The target, a YcgL domain-containing protein from Planctomycetota: MQPFHVYLYGPSQGPIATSFEDAADRLEQEPRLHFEPDGSFVWSLDAKEQIYGMLYDAQQQLQYVDLQGHCRLEIWQRLIVAIAGESADKCEVMVIPSRELKDLQAFERSKWGPLD

The starting design, a 93-residue minibinder: GYELEHNVFKNADGRILFIVFFAVVEAENGEEVEIAIIVKIILSPENRVLSIRYRPLVLDEVEVPEGEIQEIIEEIIEDVKEELPEVIEEALQ

Backbone model:
């Protein structure tokens, strides 16, 4: 499984339609996820599934999230919902370091392949 | 025995380094205890270590006495401390 390094954005590289506090509250409820007040977190599921994240906000409006790690698609999808809540399906991904932009479906297909 | 595996994460401005060590240790009752040691490192702009914090996580529920879990965690942290300088040096290359 190849690791990922992406920036998660809302539509058109814009802010994610949720607050820092709401994203933090949802993330803190995930088992095995350690969240810190500065917006950094580590989700450690086992030796082969670990994710680091960092929330970046402006005036508590979540702007983007730096995500690095490797995990199953199910875990990725739960993570995006935890971060973005109801806005999860509208998020876009910038792949690092290439800075290629993809919508979630395109990114997921490129990373985990056809789902069926 | 056990083997330590690790992953390294660095934030965008390079001032926070997370090193997550993972271990599986067999308890006296034969159960495997899966433990992550999350090491958060704060770096100066010149990449000198300003602080190191260790946070253990037991990843699955086990039927192992709390005292034994704590002893396992302490042993793993000591091993992490032994490996940490080399892992940090590699991460900063």
């Amino acid at each position: 499984m190849q690791p990922f390094h992406v920036y998660l954005y809302g539509p058109s590289q814009g802010p994610i339609a949720t607050s820092f506090e709401d994203a933090a509250d949802r993330l803190e409820q995930e088992p095995r996820l350690h969240f810190e007040p500065d917006g950094s977190f580590v989700w450690s599921l086992d030796a082969k599934e670990q994710i680091y994240g960092m929330l970046y906000d402006a005036q508590q409006q979540l702007q983007y999230v730096d995500l690095q790690g490797h995990c199953r698609l199910e875990i990725w999808q739960r993570l995006i919902v935890a971060i973005a809540g109801e806005s999860a399906d509208k998020c876009e991904v910038m792949v690092i370091p290439s800075r290629e932009l993809k919508d979630l479906q395109a990114f997921e297909r490129s990373k985990w392949g056809p789902l069926d | 025995g056990y083997e330590l595996e690790h992953n390294v994460f660095k934030n965008a401005d390079g001032r926070i380094l997370f090193i997550v060590f993972f271990a599986v240790v067999e308890a006296e009752n034969g159960e495997e205890v899966e433990i992550a040691i999350i090491v958060k490192i704060i770096l100066s702009p010149e990449n000198r270590v300003l602080s190191i914090r260790y946070r253990p996580l037991v990843l699955d529920e086990v039927e192992v006495p709390e005292g034994e879990i704590q002893e396992i965690i302490e042993e793993i942290i000591e091993d992490v401390k032994e490996e940490l300088p080399e892992v940090i040096e590699e991460a900063l290359q």

The site lay mostly on the target's strands, where H34, V42, Q50, Y52 and Q68 offered surfaces to pack against, with charge supplied by R32, E36 and D38. The binder met it with four strands and their adjoining loops. Each variant was built on the baseline, the best design up to that point. All structures were predicted, and every effect came from comparing those models, with nothing measured.

## Variant 1: R55T

Binder R55, on strand 4, rested against target H34. The predicted change in binding with threonine was an increase, and R55T joined the baseline. T55 kept the H34 contact, so a short, β-branched residue that suits a strand probably did the same job with less flexibility.

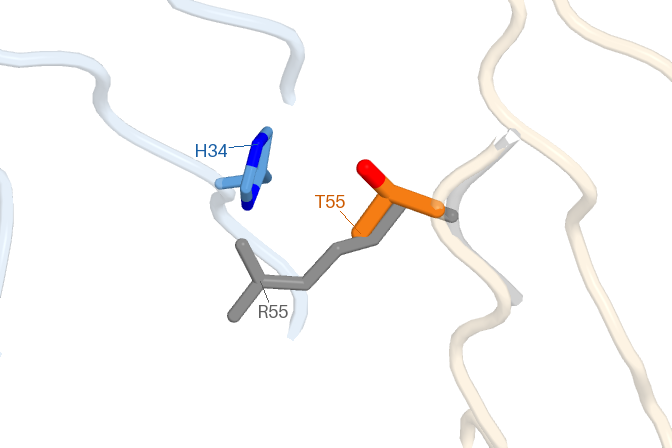
R55T beside target H34, with the old side chain in gray, the new one in orange and the target in blue. Throughout, dashed lines are the polar contacts of just the one model drawn; some don't hold up in repeat predictions, and the text doesn't count them.

## Variant 2: E5V and F9L

On strand 1, binder E5 grazed target A47, while F9 lay against target Q50, Y52 and Q68. Introducing both mutations brought a decline in predicted binding, so the baseline stood. V5 had no lasting contact, and L9 no longer reached Q50. Losing the broad ring was a plausible cause, though E5V may have contributed.

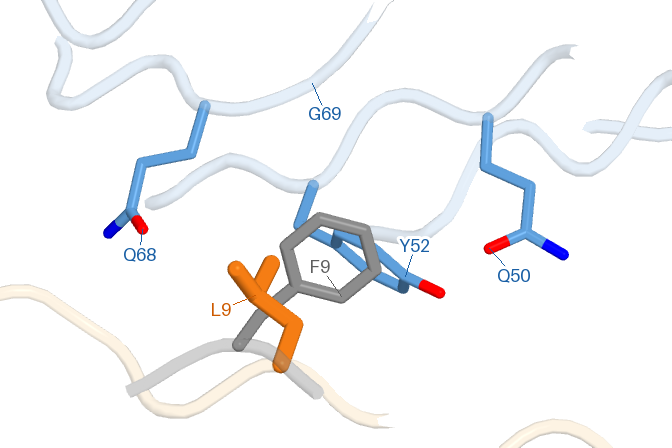
F9L with target Q50, Y52, Q68 and G69.

## Variant 3: A36Q and K40H

On strand 3, binder A36 scarcely reached target S44, and K40 formed salt bridges to target E36 and D38. Modelled affinity held steady, and neither mutation was kept. Q36 hydrogen-bonded to S44, while H40 leaned on target E36 and hydrogen-bonded to D38. The new bonds may have offset the lost charge pairs.

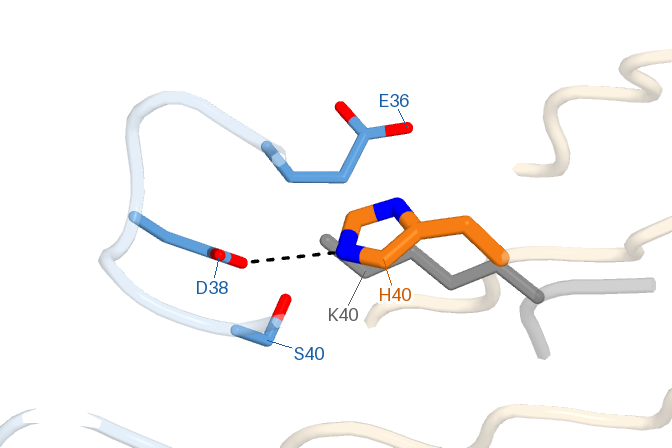
K40H with target E36, D38 and S40.

## Variant 4: N7L and V20H

Binder N7 hydrogen-bonded to target Q50, and V20, on strand 2, sat against target V42 and Q50. My read of the prediction was a loss in affinity, and the pair was dropped. The binder could not be placed reliably, leaving no contacts to interpret. Leucine cannot make that side-chain bond, and histidine may have fitted poorly.

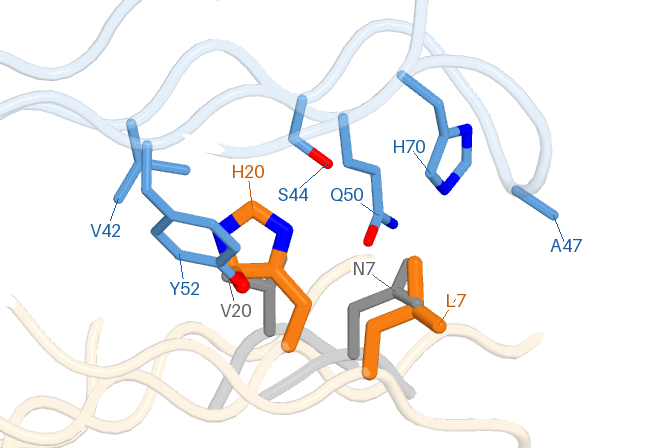
N7L and V20H near target V42, S44, Q50 and Y52.

## Variant 5: K10R

Binder K10 held target Q68 through a backbone hydrogen bond. The computed change in binding was essentially nil, and lysine stayed. R10 made the same bond, as one would expect of a contact that did not use the binder's side chain.

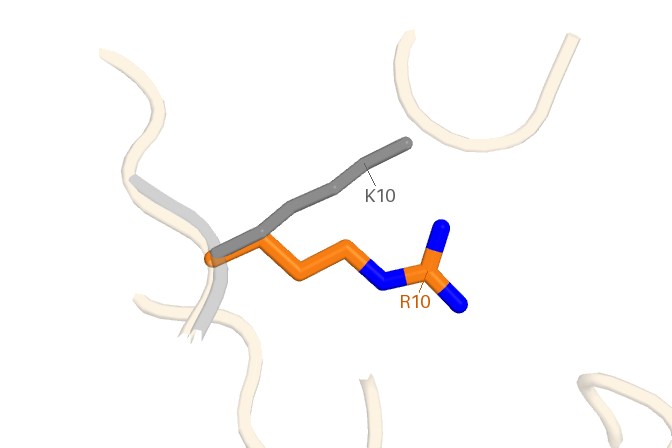
K10R, with no target residue near enough to be drawn.

## Variant 6: F9T

This mutation replaced the binder ring that covered target Q50, Y52 and Q68. Putting threonine there gave weaker predicted binding, and F9 was retained. No dependable arrangement of the complex emerged. With nothing else changed, the result suggested that a small polar residue could not supply the surface this position needed.

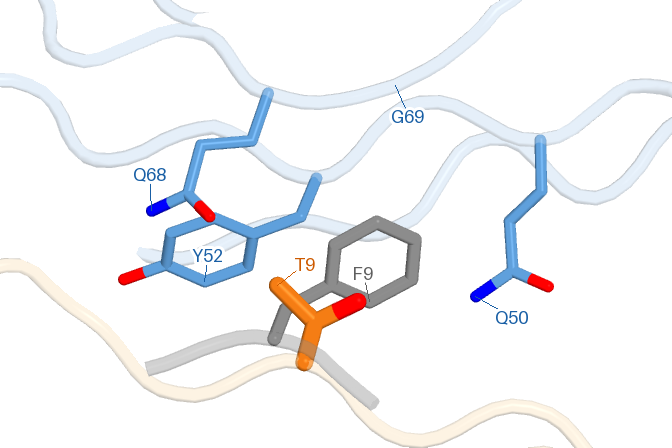
F9T with target Q50, Y52, Q68 and G69.

## Variant 7: F9Q and F18A

Binder F9 touched target Q50, Y52 and Q68, and binder F18 touched target S40, V42 and Y52. For this variant, predicted affinity fell sharply, and the baseline was unchanged. The docking became uncertain. Removing both rings probably left too little to pack around Y52, but the cost of F18A itself could not be separated out.

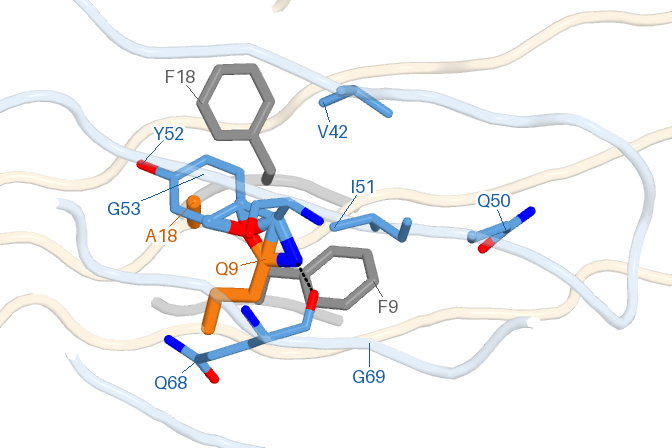
F9Q and F18A near target V42, Q50, Y52 and Q68.

## Variant 8: E5I and F22K

Binder E5 brushed target A47, and F22 lay on the target loop at D46 and A47. I read the models as showing no real difference, and neither mutation went forward. The binder shifted, however. I5 met target Y52, and K22 hydrogen-bonded to target Q50 and the backbone of L45 and A47. The backbone bond to target Q68 passed from binder K10 to V8, apparently trading one arrangement for a comparable one.

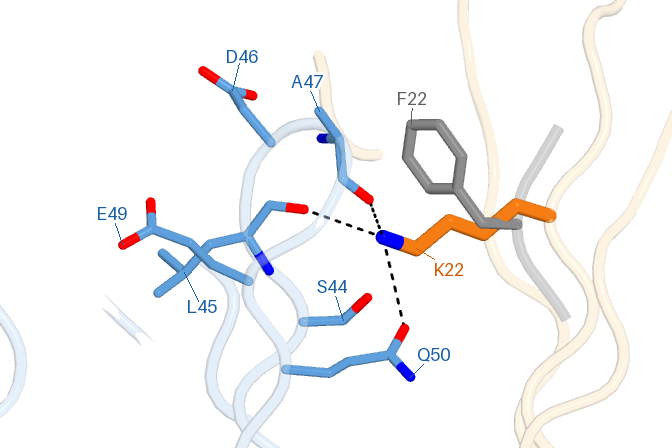
F22K with target L45, D46, A47 and Q50.

## Variant 9: F22R and K40N

Binder F22 covered target D46 and A47, while K40 paired with target E36 and D38. The predicted effect on binding was a large decrease, and both mutations were discarded. The model found no convincing placement. Since lysine had been tolerated at 22 alongside E5I, I suspected the lost salt bridges, without being able to clear the arginine.

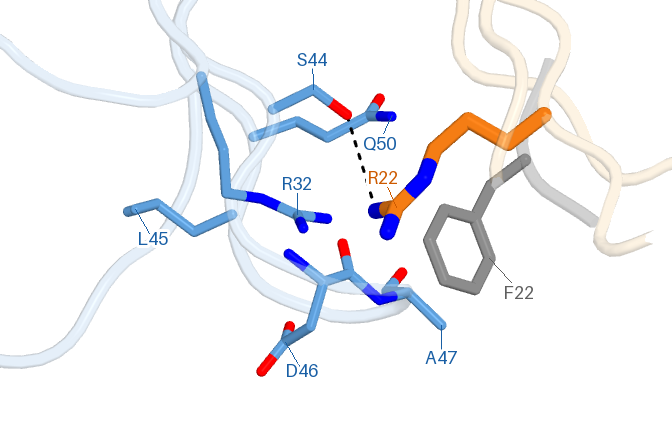
F22R near target D46, A47 and Q50.

## Variant 10: K40N and R53N

Binder K40 and R53 both formed salt bridges to target E36, with K40 also reaching D38. Introducing two asparagines lowered predicted binding, so the basic residues stayed. N40 managed a hydrogen bond to E36, but N53 found no consistent partner. Short neutral amides seemed a poor match for this acidic patch.

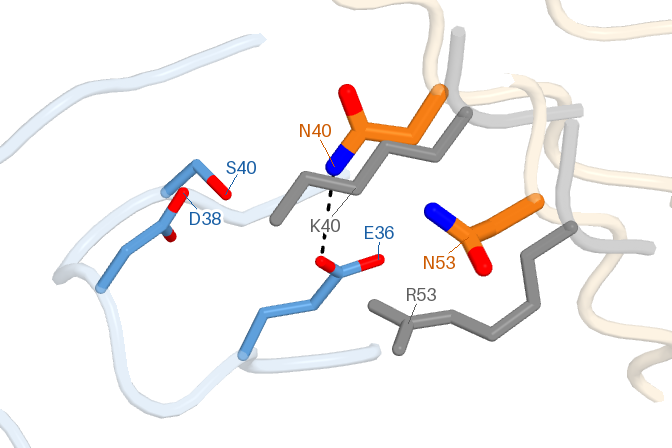
K40N and R53N with target E36, D38 and S40.

## Variant 11: E5T and D60N

Binder E5 made glancing contact with target A47, and loop residue D60 formed a salt bridge to target R32. Modelled affinity improved greatly, and both mutations entered the baseline. T5 and N60 only skimmed those same partners. Elsewhere, binder F9, L57 and L59 gained packing against target G69, H34 and S44, respectively, while the bond from binder N7 to target Q50 was among the losses. Shedding two negative charges may have suited a target that is acidic overall, but the contacts gave no clear explanation.

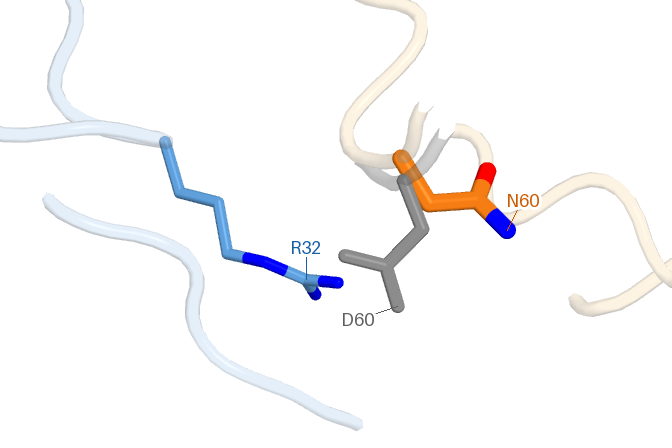
D60N beside target R32.

## Variant 12: L59V

In the new baseline, binder loop residue L59 nestled against target R32 and S44. My read on valine was a large loss in predicted affinity, and leucine stayed. V59 touched R32 and L45 but not S44, and binder E34 lost its salt bridge to R32. The shorter side chain probably could not span the same surface.

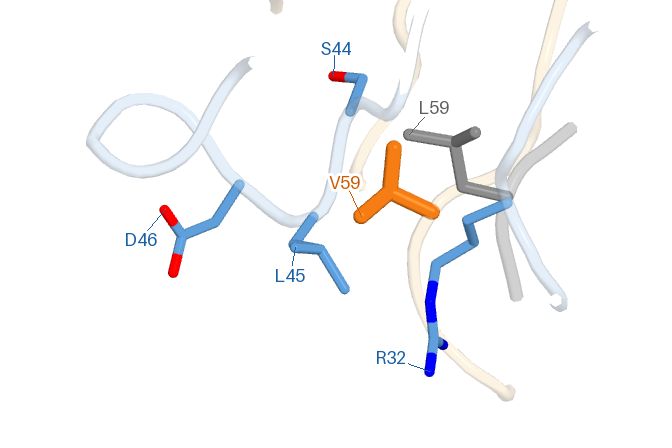
L59V with target R32, S44, L45 and D46.

## Variant 13: I38L and R53N

Binder I38 lay across target H34 and V42, and R53 paired with target E36. Computed binding showed a steep decrease, and the variant was set aside. L38 kept only V42, and N53 lost hold of the target. Either the missing H34 packing or the missing salt bridge could have been responsible.

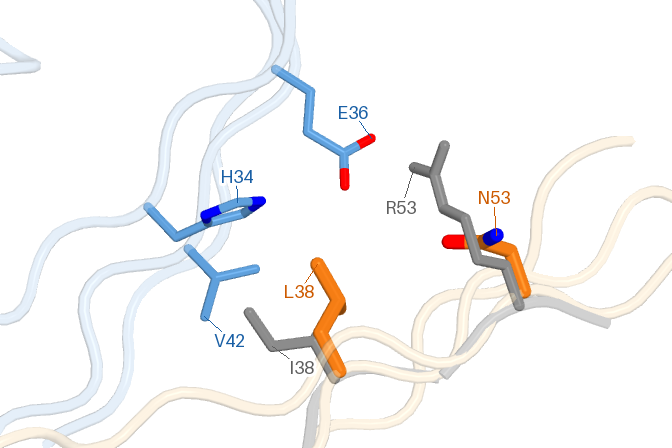
I38L and R53N with target H34, E36 and V42.

## Variant 14: V20Q

Binder V20 now contacted only target V42. Introducing glutamine produced a large decline in predicted binding, so valine remained. Q20 hydrogen-bonded to target S44 and Q50 but left V42, and binder F9 lost contact with target Q50 and G69. The added polar bonds apparently did not repay the disturbed packing.

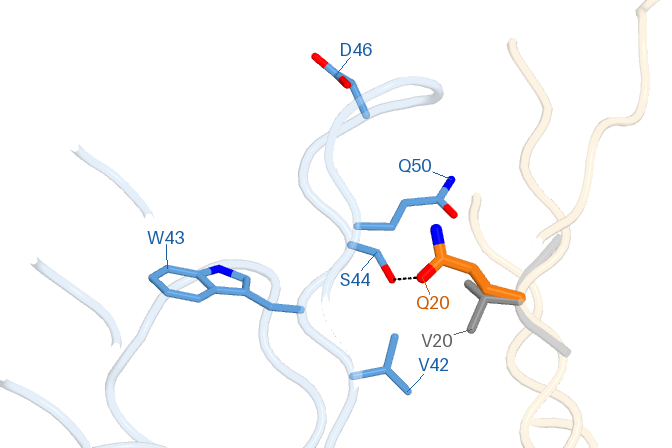
V20Q with target V42, S44 and Q50.

## Variant 15: L59Y

Here tyrosine replaced the binder leucine lying against target R32 and S44. Predicted affinity dropped heavily, and the baseline stood. Y59 kept both contacts and added hydrogen bonds to each, yet binder E34 lost its salt bridge to R32, and binder L57 came off target H34. Accommodating the ring may have unsettled its neighbours.

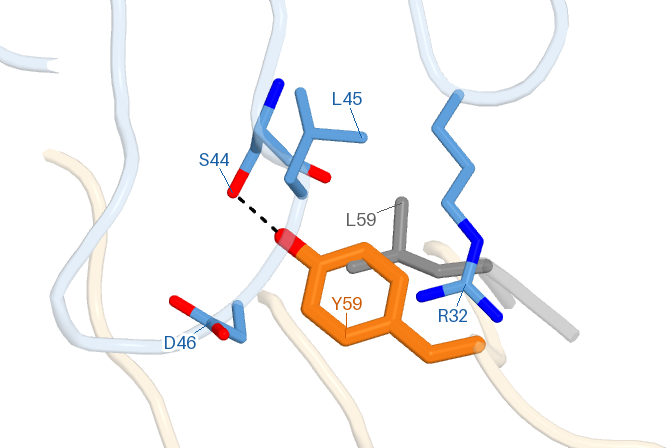
L59Y with target R32, S44, L45 and D46.

## Variant 16: A36S and L57M

Binder A36 was at the edge of contact with target S44, and L57, on strand 4, leaned on target H34. I read this pair as a gain in modelled affinity, and both were carried forward. S36 hydrogen-bonded to S44, while M57 reached target R32 as well as H34. A small hydroxyl and a longer, flexible hydrophobic chain each looked useful, but neither was tested alone.

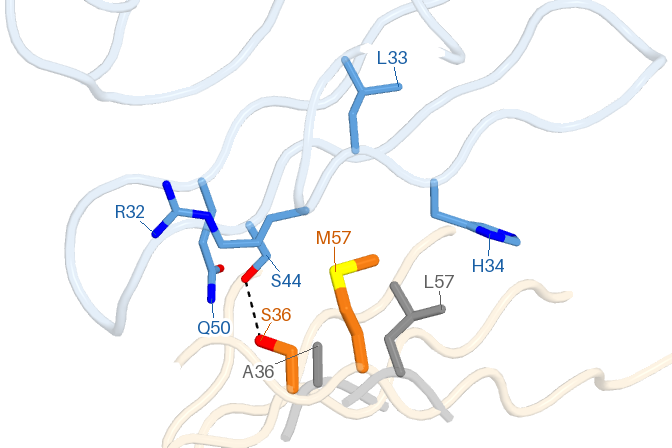
A36S and L57M near target R32, L33, H34 and S44.

## Variant 17: V20I and L59M

Binder V20 sat against target V42 and Q50, and binder L59 against target R32, S44 and L45. The predicted change in binding was a large decrease, and neither mutation was adopted. Both new residues kept those partners, and M59 added a backbone hydrogen bond to R32. The contacts did not explain the loss.

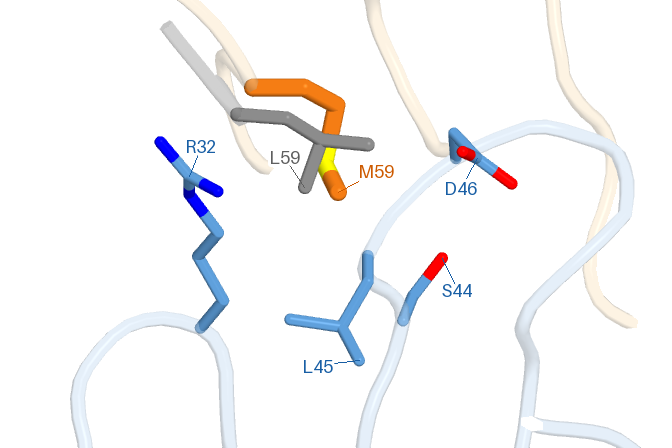
L59M with target R32, S44, L45 and D46.

## Variant 18: F18T

Binder F18, on strand 2, spread over target S40, V42 and Y52. Putting in threonine improved predicted binding, and this became the baseline. T18 touched only Y52, while binder E34 regained its salt bridge to target R32 and binder M57 picked up target L33. A smaller, strand-favoring residue may have let the rest of the sheet settle more comfortably.

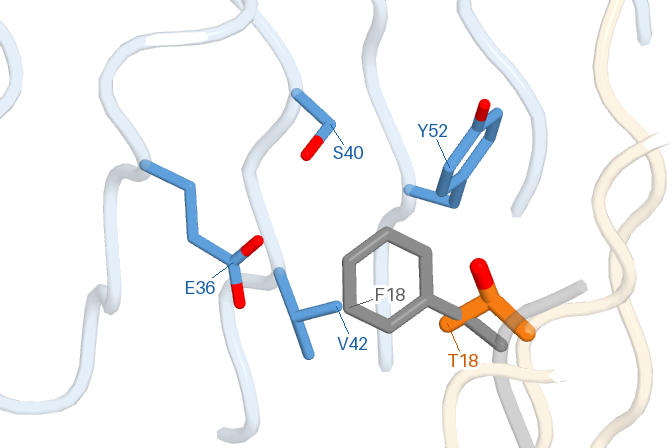
F18T with target E36, S40, V42 and Y52.

## Variant 19: L59R

Binder L59 rested on target R32 and S44 and now made a backbone hydrogen bond to R32. With arginine, modelled affinity declined steeply, and leucine was kept. R59 retained the packing but lost the bond. Placing a positive charge beside R32 was probably unfavorable as well.

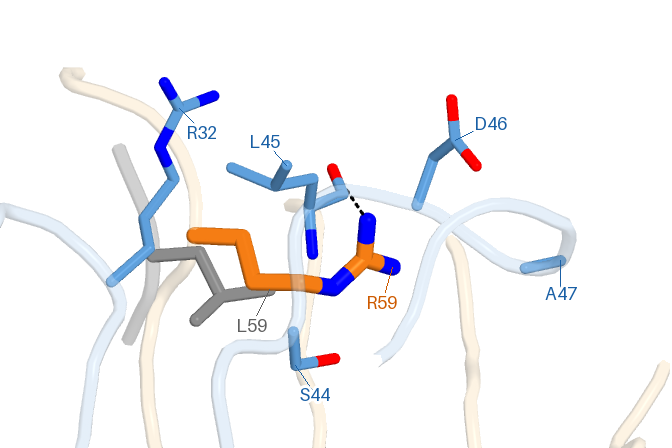
L59R near target R32, S44, L45 and D46.

## The resulting design

The best design was variant 18, which carried E5T, F18T, A36S, R55T, L57M and D60N. It was predicted to bind far better than the start, and its interface was modelled with confidence.

Its sequence: GYELTHNVFKNADGRILTIVFFAVVEAENGEEVEISIIVKIILSPENRVLSIRYTPMVLNEVEVPEGEIQEIIEEIIEDVKEELPEVIEEALQ

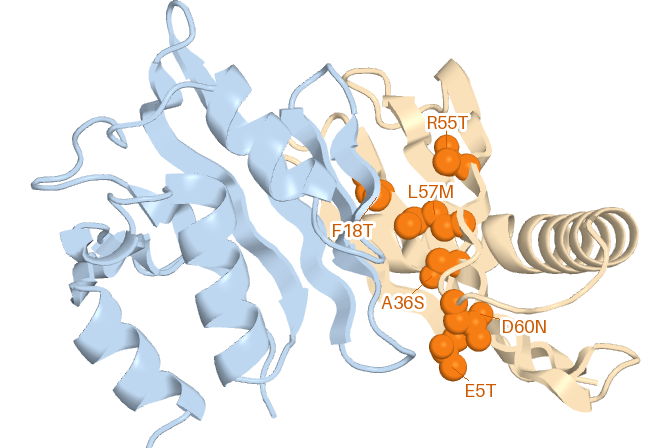
The whole final complex, with the target in pale blue, the binder in pale orange and side chains that differ from the start as orange spheres.

## What this target wanted

The predictions favored an aromatic ring at binder position 9 over target Q50, Y52 and Q68, a compact valine at 20 against target V42, and leucine at 59 against target R32 and S44. Every variant that altered one of these fared worse, even when it added hydrogen bonds. Evidence from paired mutations also supported long basic residues at binder 40 and 53 facing the target's acidic E36 and D38 patch, and isoleucine at 38 across target H34 and V42.

Around those anchors, the models preferred threonine at binder 18 and 55. They also favored serine at 36 together with methionine at 57, and neutral polar residues in place of the acids at 5 and 60, though each gain belonged to the pair. Binder position 10 worked through its backbone and accepted either lysine or arginine.

The changes to avoid, by these predictions, were shrinking binder F9, putting a larger or polar residue at 20, removing both positive charges opposite the acidic patch, and giving position 59 a shorter, aromatic or positively charged side chain.